# Minibinder substitutions against a NatK-like histidine kinase domain

The starting design is a 93-residue helical minibinder that lays helices 2 and 3 across a sheet of its target, the C-terminal domain of a NatK-like sensor histidine kinase from Oscillospiraceae. Nothing here is measured in a lab: structures and effects alike are computed.

Target: MSGNNIIDAVINCKAAEAETLSIPFQYSVELPHPIEIDQVDICAILSNQIDNAFEASQQLSDTTKRNVSVKIWVKNDSTLFFRVENYVDADPLISNPNLQTTKADSQELHGLGLQNIADTAKKYGGALRSSYQDHYFVSTAFVCLNPF

Starting design: MEELKELIEMVIEKLEKDPEELEEILEKAFDKAIDALEDAEDNEEDKELHRLILKFVQAMQKYKDSKDEETKEYFKKVVEKLLEEIEEFLEKQ

Structure prediction before any mutation:
Amino acid sequence: MSGNNIIDAVINCKAAEAETLSIPFQYSVELPHPIEIDQVDICAILSNQIDNAFEASQQLSDTTKRNVSVKIWVKNDSTLFFRVENYVDADPLISNPNLQTTKADSQELHGLGLQNIADTAKKYGGALRSSYQDHYFVSTAFVCLNPF
Amino acid sequence: MEELKELIEMVIEKLEKDPEELEEILEKAFDKAIDALEDAEDNEEDKELHRLILKFVQAMQKYKDSKDEETKEYFKKVVEKLLEEIEEFLEKQ
């Protein structure tokens, strides 16, 4: 697997859940070195991102369009990225701008789990950003692996 | 990267002129900065740019989270300086 026990455990758990929910689920984890991020914080970011994608997928009327993918990688030996994508019928950022954490008040995010993701990423000097492209909602979080 | 450069130039131009327009442009620059971090190549020159962009993202978050005017103004100046450093770096490419 990826060489990180918590990331592997979350991915395996969510892959099993995706199978139960009949949600196609793909993942790619590329970790060139061991990472030193608190295990609870990794779970808080990744599990919440994937849970949000599963909830959105279950709301699709056409279940044949369900599709969730996860990519986890490191850039410049310093920044760990978590990207989770899911198919959506329409751009959810138009109907709910609060999903863009850069625009939303933190109080407005509590009901979606997004504040927990964003706060955890900020703890490590990172951020959470949501975007939409061609029927896919994209949740991108990153954390810094090294102090500056 | 081209879009981030254009947004940075707009931010620098608008810093003293229009506070409401500045906030909107900073939000767009923040989004494009995250894109740039995600797309970066692993090499020495990109590592310095990556470091500057990361500092910009962090300063932007502190600017937005600031509750008092003195702290907010301080981080606004930090953001402005970081954007100028990023612009200078990009122009040397």

Binder I34, L37 and L54 gather around target F142, while binder D35, E38 and D65 form salt bridges with target R129, R83 and K122, respectively. Each variant is built on and compared with the template, the best design so far.

## E27G

E27G leaves the binder's predicted hold on the target about as it was, and the template stays. The helix 2 glutamate rests against target T102, which glycine only grazes, so that contact seems to matter little.

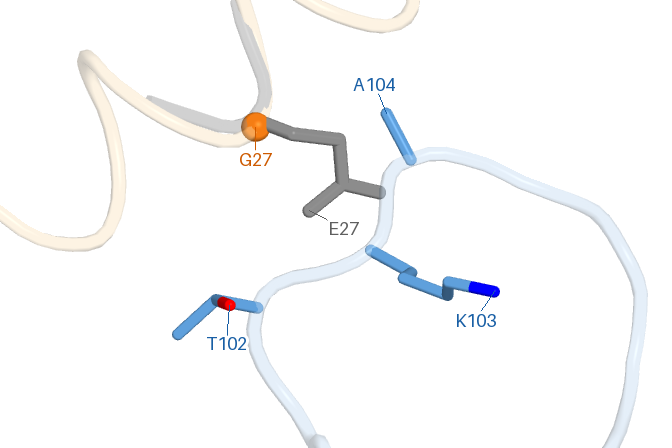
E27G near target T102, K103 and A104, with the old side chain gray, the new one orange and target residues blue. The close-ups each come from a single predicted structure, whose polar contacts are dashed; the text goes by what most predictions agree on, which may be fewer bonds.

## E38V

After E38V, the predicted affinity is higher, and this variant becomes the template. On helix 2, glutamate lies against target W73 and F81 and pairs with R83. Valine instead meets target T140 and F142, with a backbone hydrogen bond to R83. A compact nonpolar group probably suits this aromatic patch better than a charge, even though binder D31, I34 and D42 lose contacts.

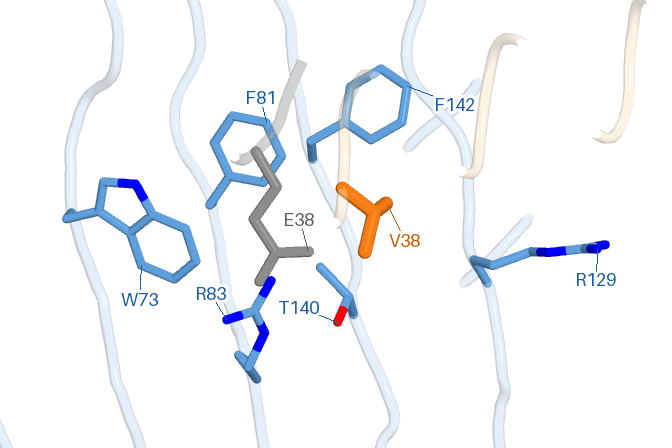
E38V with target W73, F81, R83, R129, T140 and F142.

## H50Q/K62Y

In this model, H50Q/K62Y appears to make the design worse at binding, and it is dropped. On helix 3, histidine lies against target K75 and N76 and hydrogen-bonds to T79, whereas glutamine only bonds to N76. Binder Y62 gains contact with target F148. Losing the ring at 50 may be the cost, but neither substitution is tested alone.

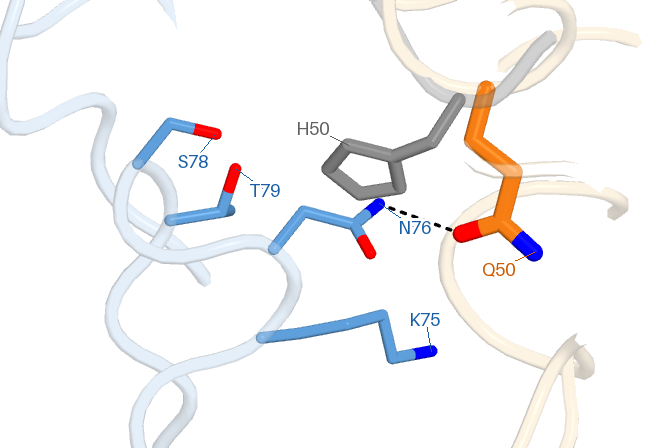
H50Q with target K75, N76, S78 and T79.

## A40Y/D65G

A40Y/D65G leaves the modelled hold essentially unchanged, so the template stands. Loop position 40 loses its backbone hydrogen bond to target K75, and helix 3 position 65 its salt bridge to target K122. Neither replacement makes a lasting contact, suggesting that both links are dispensable here.

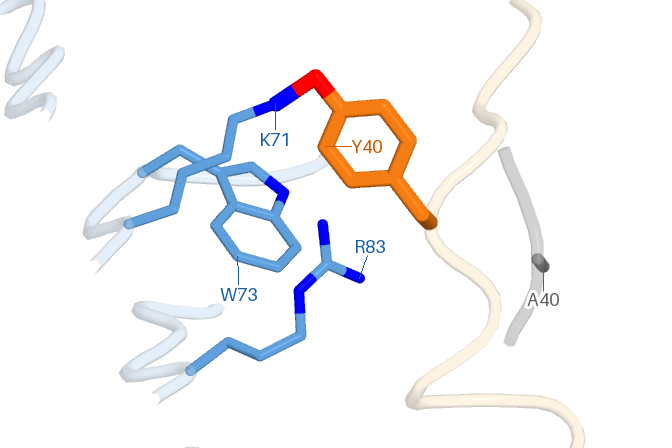
A40Y near target K71, W73 and R83, with the old binder laid onto the new pose.

## D31N/H50F

After D31N/H50F, the computed affinity rises, and both substitutions enter the template. On helix 2, D31 hardly reaches target R129, while asparagine lies against it and makes a backbone hydrogen bond. F50 trades histidine's hydrogen bond for close contact with target T79, still covering K75 and N76. Binder I34 and L37 also gain aromatic neighbours, though V38 loses contacts. Better nonpolar packing may help, but the credit belongs to the pair.

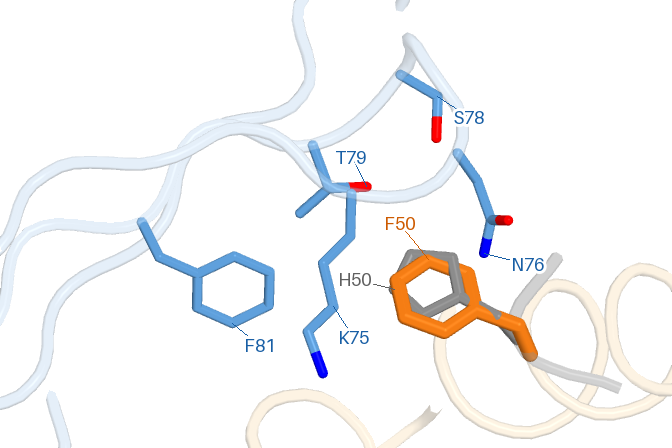
H50F with target K75, N76, S78, T79 and F81.

## Q61N

Q61N appears to make the modelled design a better binder and is carried forward. Both amides, on helix 3, touch target K122 and hydrogen-bond to the backbone of target G126. Asparagine is one carbon shorter, but the contacts do not explain the gain.

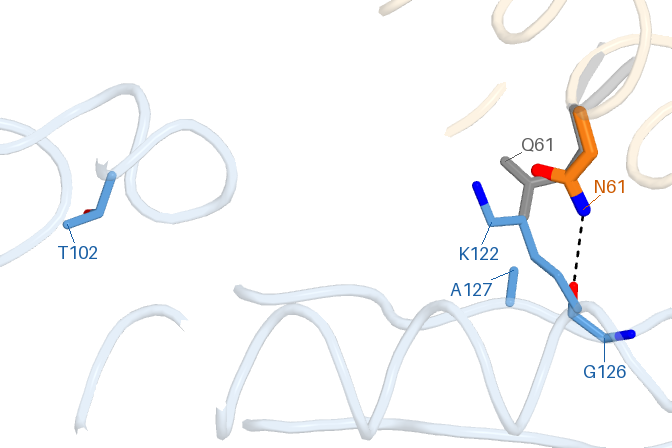
Q61N with target T102, K122, G126 and A127.

## E24K/L26M

E24K/L26M leaves the predicted grip about the same and is not kept. Neither helix 2 position steadily touches the target before or after, which may be why even a charge reversal passes unnoticed.

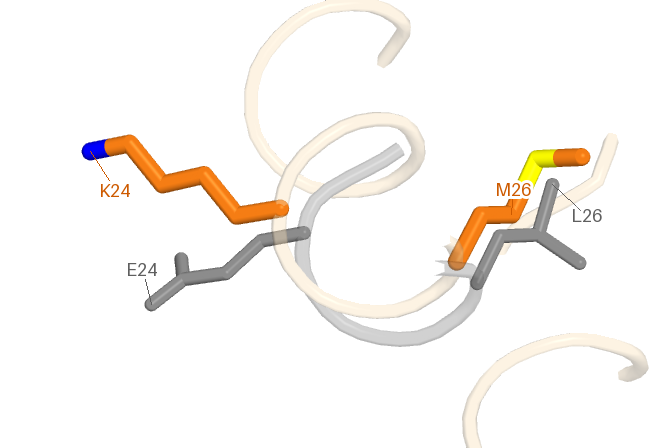
E24K/L26M, with no target residue close enough to draw.

## D35Y/L37M/K47L/V57I

After D35Y/L37M/K47L/V57I, the expected affinity is far lower, and the template stays. In the template, D35 pairs with target R129, L37 sits against target F81 and F142, V57 also meets F142, and K47 brushes target N76. The variant cannot be placed reliably, so its contacts are unknown and no single substitution can be blamed.

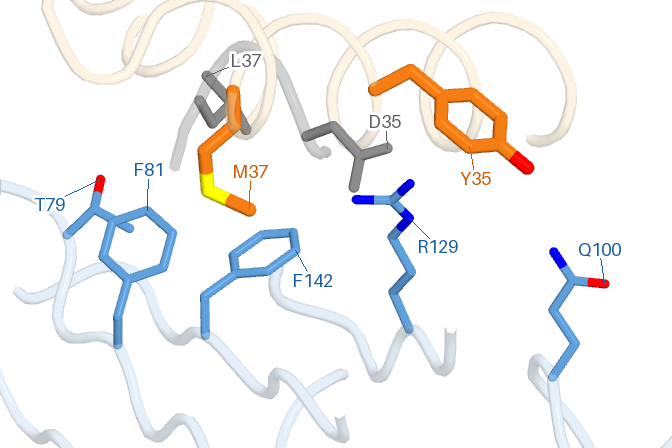
L37M and D35Y with target T79, F81, Q100, R129 and F142.

## E27G/D42E/I53T/E87D

In this model, E27G/D42E/I53T/E87D appears to improve binding, and the whole set joins the template. In the loop, the longer E42 keeps aspartate's contact with target K75 and its hydrogen bond to the N76 backbone, and now also nestles against N76. G27 only skims target T102, and positions 53 and 87 stay off the interface. Binder F30 newly reaches target A127. The extra reach of E42 is a plausible contributor, though it is not isolated.

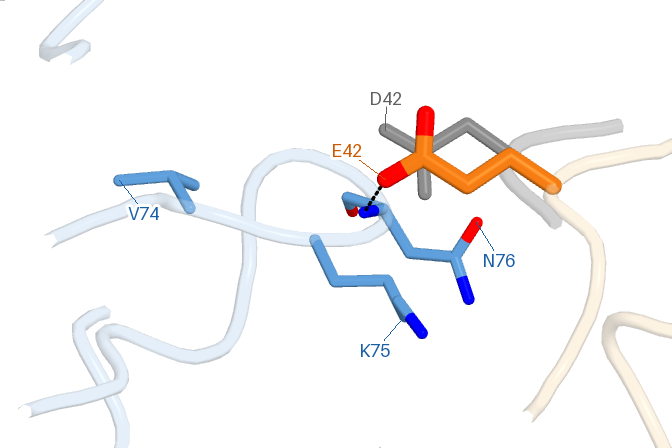
D42E with target V74, K75 and N76.

## E24K/K47M

E24K/K47M leaves the predicted hold much looser and is discarded. Position 24 remains out of contact. On helix 3, K47 only brushes target N76, while methionine presses against both K75 and N76. Meanwhile, binder E42 loses its packing with N76, and F30 its contact with target A127. Since E24K was tolerated earlier, K47M is the likelier cause, perhaps by competing with E42.

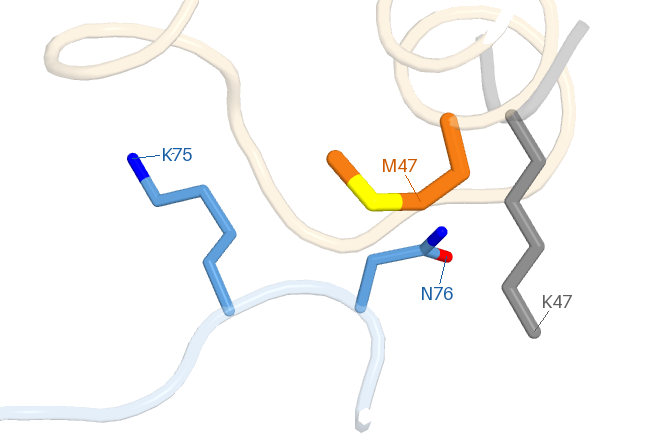
K47M with target K75 and N76.

## Q58Y/K67P

After Q58Y/K67P, the modelled affinity is higher, giving a new template. On helix 3, tyrosine gives up glutamine's hydrogen bond to the backbone of target G125 but spans G125 and F148. Binder L54 and K55 also close onto F148, and F30 onto target R129. Loop position 67 stays clear of the target. Aromatic packing is a reasonable explanation, although proline could help by stiffening the loop.

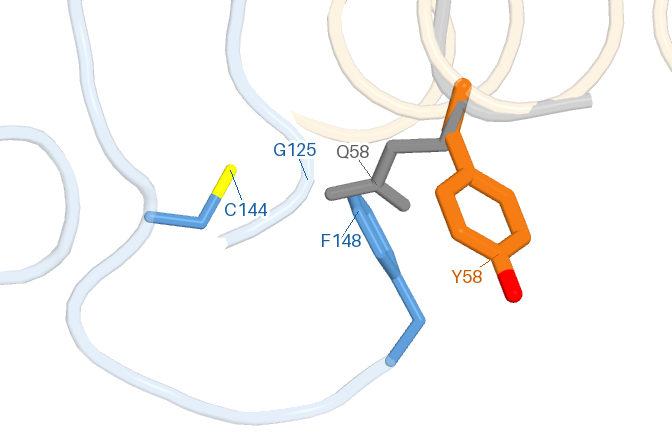
Q58Y with target G125, C144 and F148.

## N31Y

N31Y appears to make the design a poorer binder in the prediction, so asparagine stays. Tyrosine touches target Q100, T102 and R129 and hydrogen-bonds to Q100, but the backbone bond to R129 goes. Binder F30 also leaves R129, and K64 loses its bond to the T102 backbone. The bulky ring seems to disturb more than it adds.

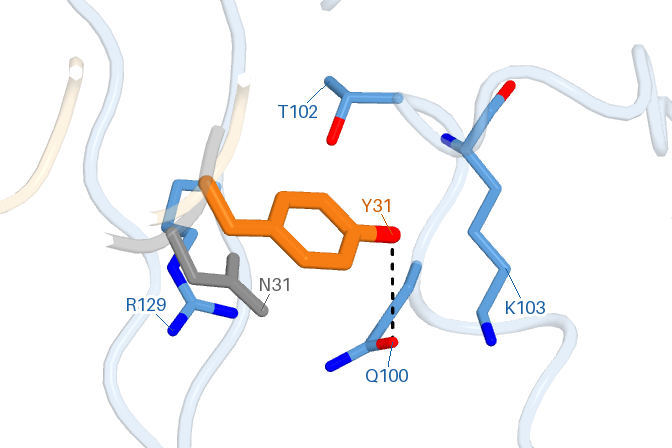
N31Y with target Q100, T102, K103 and R129.

## F30Y/D39Y

F30Y/D39Y greatly loosens the computed hold and is dropped. On helix 2, F30 is seated among target T102, A127, L128 and R129, whereas tyrosine only skirts T102, G126 and A127. Position 39 goes from brushing target K75 to hydrogen-bonding with S131, while binder N31 comes away from R129. The site at 30 may lack room for a hydroxyl, though D39Y could share the blame.

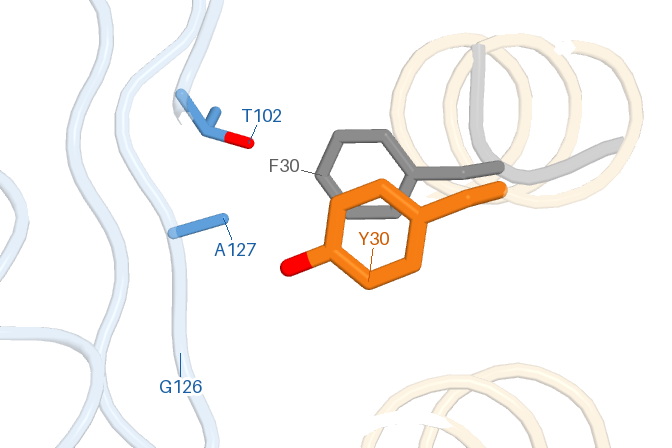
F30Y near target T102, G126 and A127, with the old binder laid onto the new pose.

## I34L/E42L

After I34L/E42L, the predicted affinity falls sharply, and the template is retained. L34 keeps isoleucine's contacts with target R129 and F142 and adds A127, but binder F30 loses A127 and R129. L42 lacks glutamate's hydrogen bond to target N76 and hardly reaches K75. Either a displaced F30 or a detached loop could account for the loss.

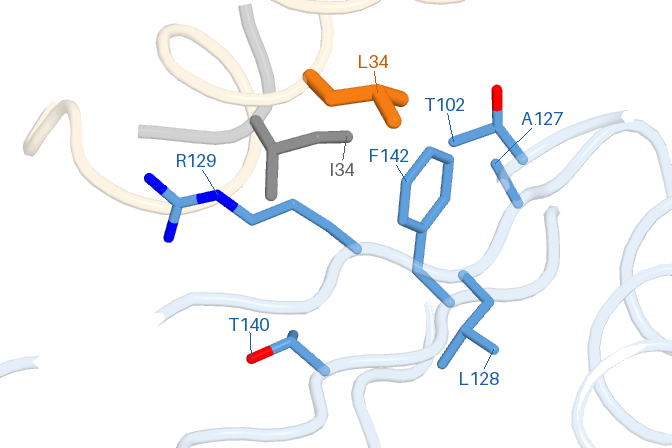
I34L with target T102, A127, L128, R129, T140 and F142.

## E23R/I34D

In this model, E23R/I34D appears to make binding far worse, and it is set aside. The variant has no dependable placement. Template E23 merely grazes target K103, but I34 lies against target R129 and F142, so putting a charge in that largely nonpolar spot is the more probable cause.

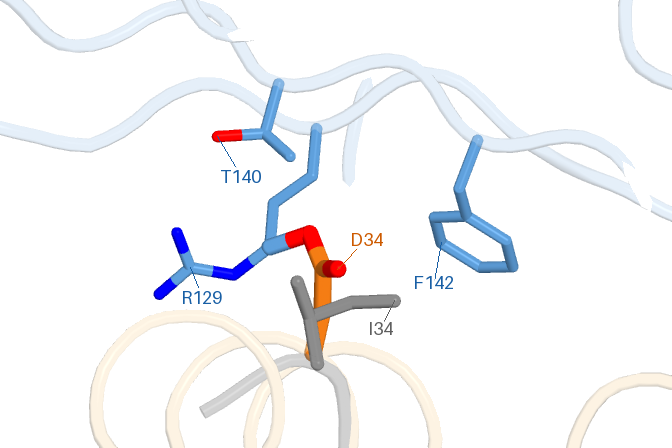
I34D with target R129, T140 and F142.

## A40Y/F50T

A40Y/F50T leaves the expected hold far weaker and is not adopted. No trustworthy arrangement emerges. In the template, A40 makes a backbone hydrogen bond to target K75, and F50 covers target K75, N76 and T79. A40Y was tolerated on an earlier template, which points toward threonine being too small to replace the ring.

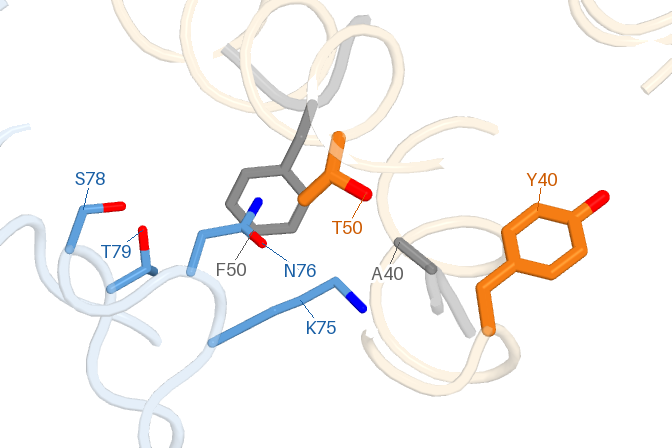
F50T and A40Y with target K75, N76, S78 and T79.

## E23V/A40V/N61S/D65Y

After E23V/A40V/N61S/D65Y, the computed affinity is much lower, so the template stands. V23 loses a faint contact with target K103, and V40 keeps the backbone bond to target K75. Serine at 61 largely withdraws from target K122, and Y65 leans on that lysine in place of a salt bridge. Losing the bridge was tolerated with D65G, so the shorter S61 or bulkier Y65 may matter more, though neither is isolated.

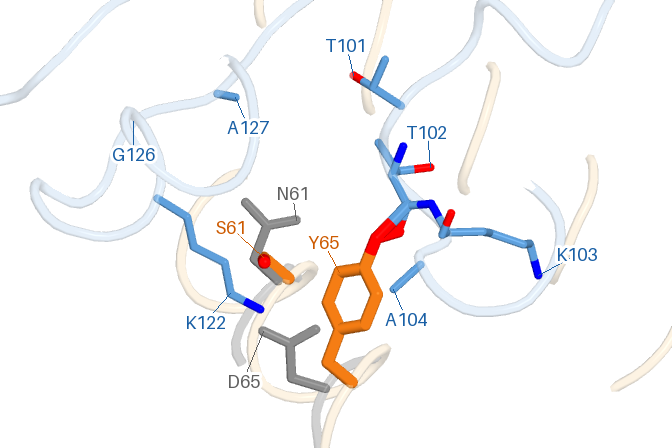
D65Y and N61S with target T101, T102, K103, A104, K122, G126 and A127.

## E23D/E24F/V38F/E42S

E23D/E24F/V38F/E42S appears to leave the modelled design far worse at binding and is discarded. Template V38 now rests on target W73 and F81. Phenylalanine leaves W73 and spreads across target F81, A127, L128, R129, T140 and F142. The binder shifts, and its F30 loses A127 and R129. S42 retains only the bond to the target N76 backbone, while D23 and F24 make no lasting contact. The large ring at 38 may force the shift, but the other substitutions cloud that reading.

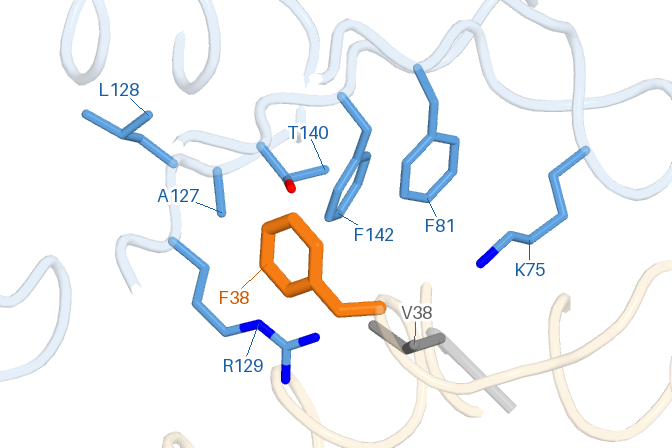
V38F with target K75, F81, A127, L128, R129, T140 and F142, with the old binder laid onto the new pose.

## What the predictions favor

The best design carries E27G/D31N/E38V/D42E/H50F/I53T/Q58Y/Q61N/K67P/E87D. It is predicted to bind far better than the start, with a confidently modelled interface.

Final design: MEELKELIEMVIEKLEKDPEELEEILGKAFNKAIDALVDAEENEEDKELFRLTLKFVYAMNKYKDSPDEETKEYFKKVVEKLLEEIDEFLEKQ

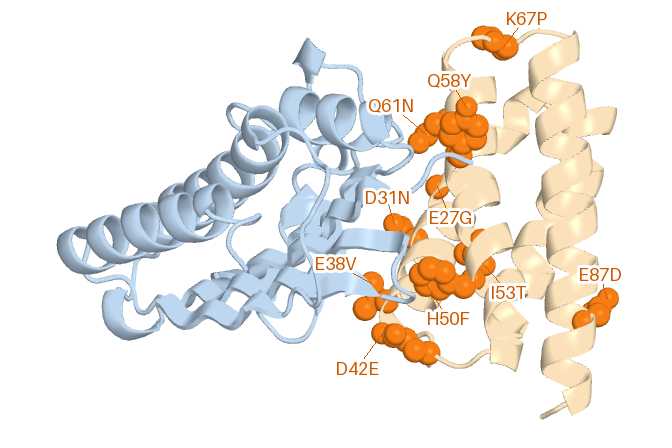
The final complex, with the target pale blue, the binder pale orange and side chains that differ from the start as orange spheres.

The predictions favor a close-fitting nonpolar centre, with binder I34, L37, V38, L54 and V57 over target W73, F81 and F142. Aromatic rings flank it: binder F30 by target A127 and R129, F50 by K75, N76 and T79, and Y58 by G125 and F148. At the rim, they favor small amides at binder 31 and 61, facing target R129 and K122, and glutamate at 42 beside target N76. Binder D35 keeps its salt bridge to R129 but is never tested alone.

The clearest thing to avoid is tyrosine at 31. Evidence from combined substitutions also argues against added bulk at 30 or 38, leucine or a charge at 34, loss of the ring at 50, and nonpolar replacements at 42 or 47. New contacts tend not to pay when they come at the expense of those made by binder F30, N31 and E42.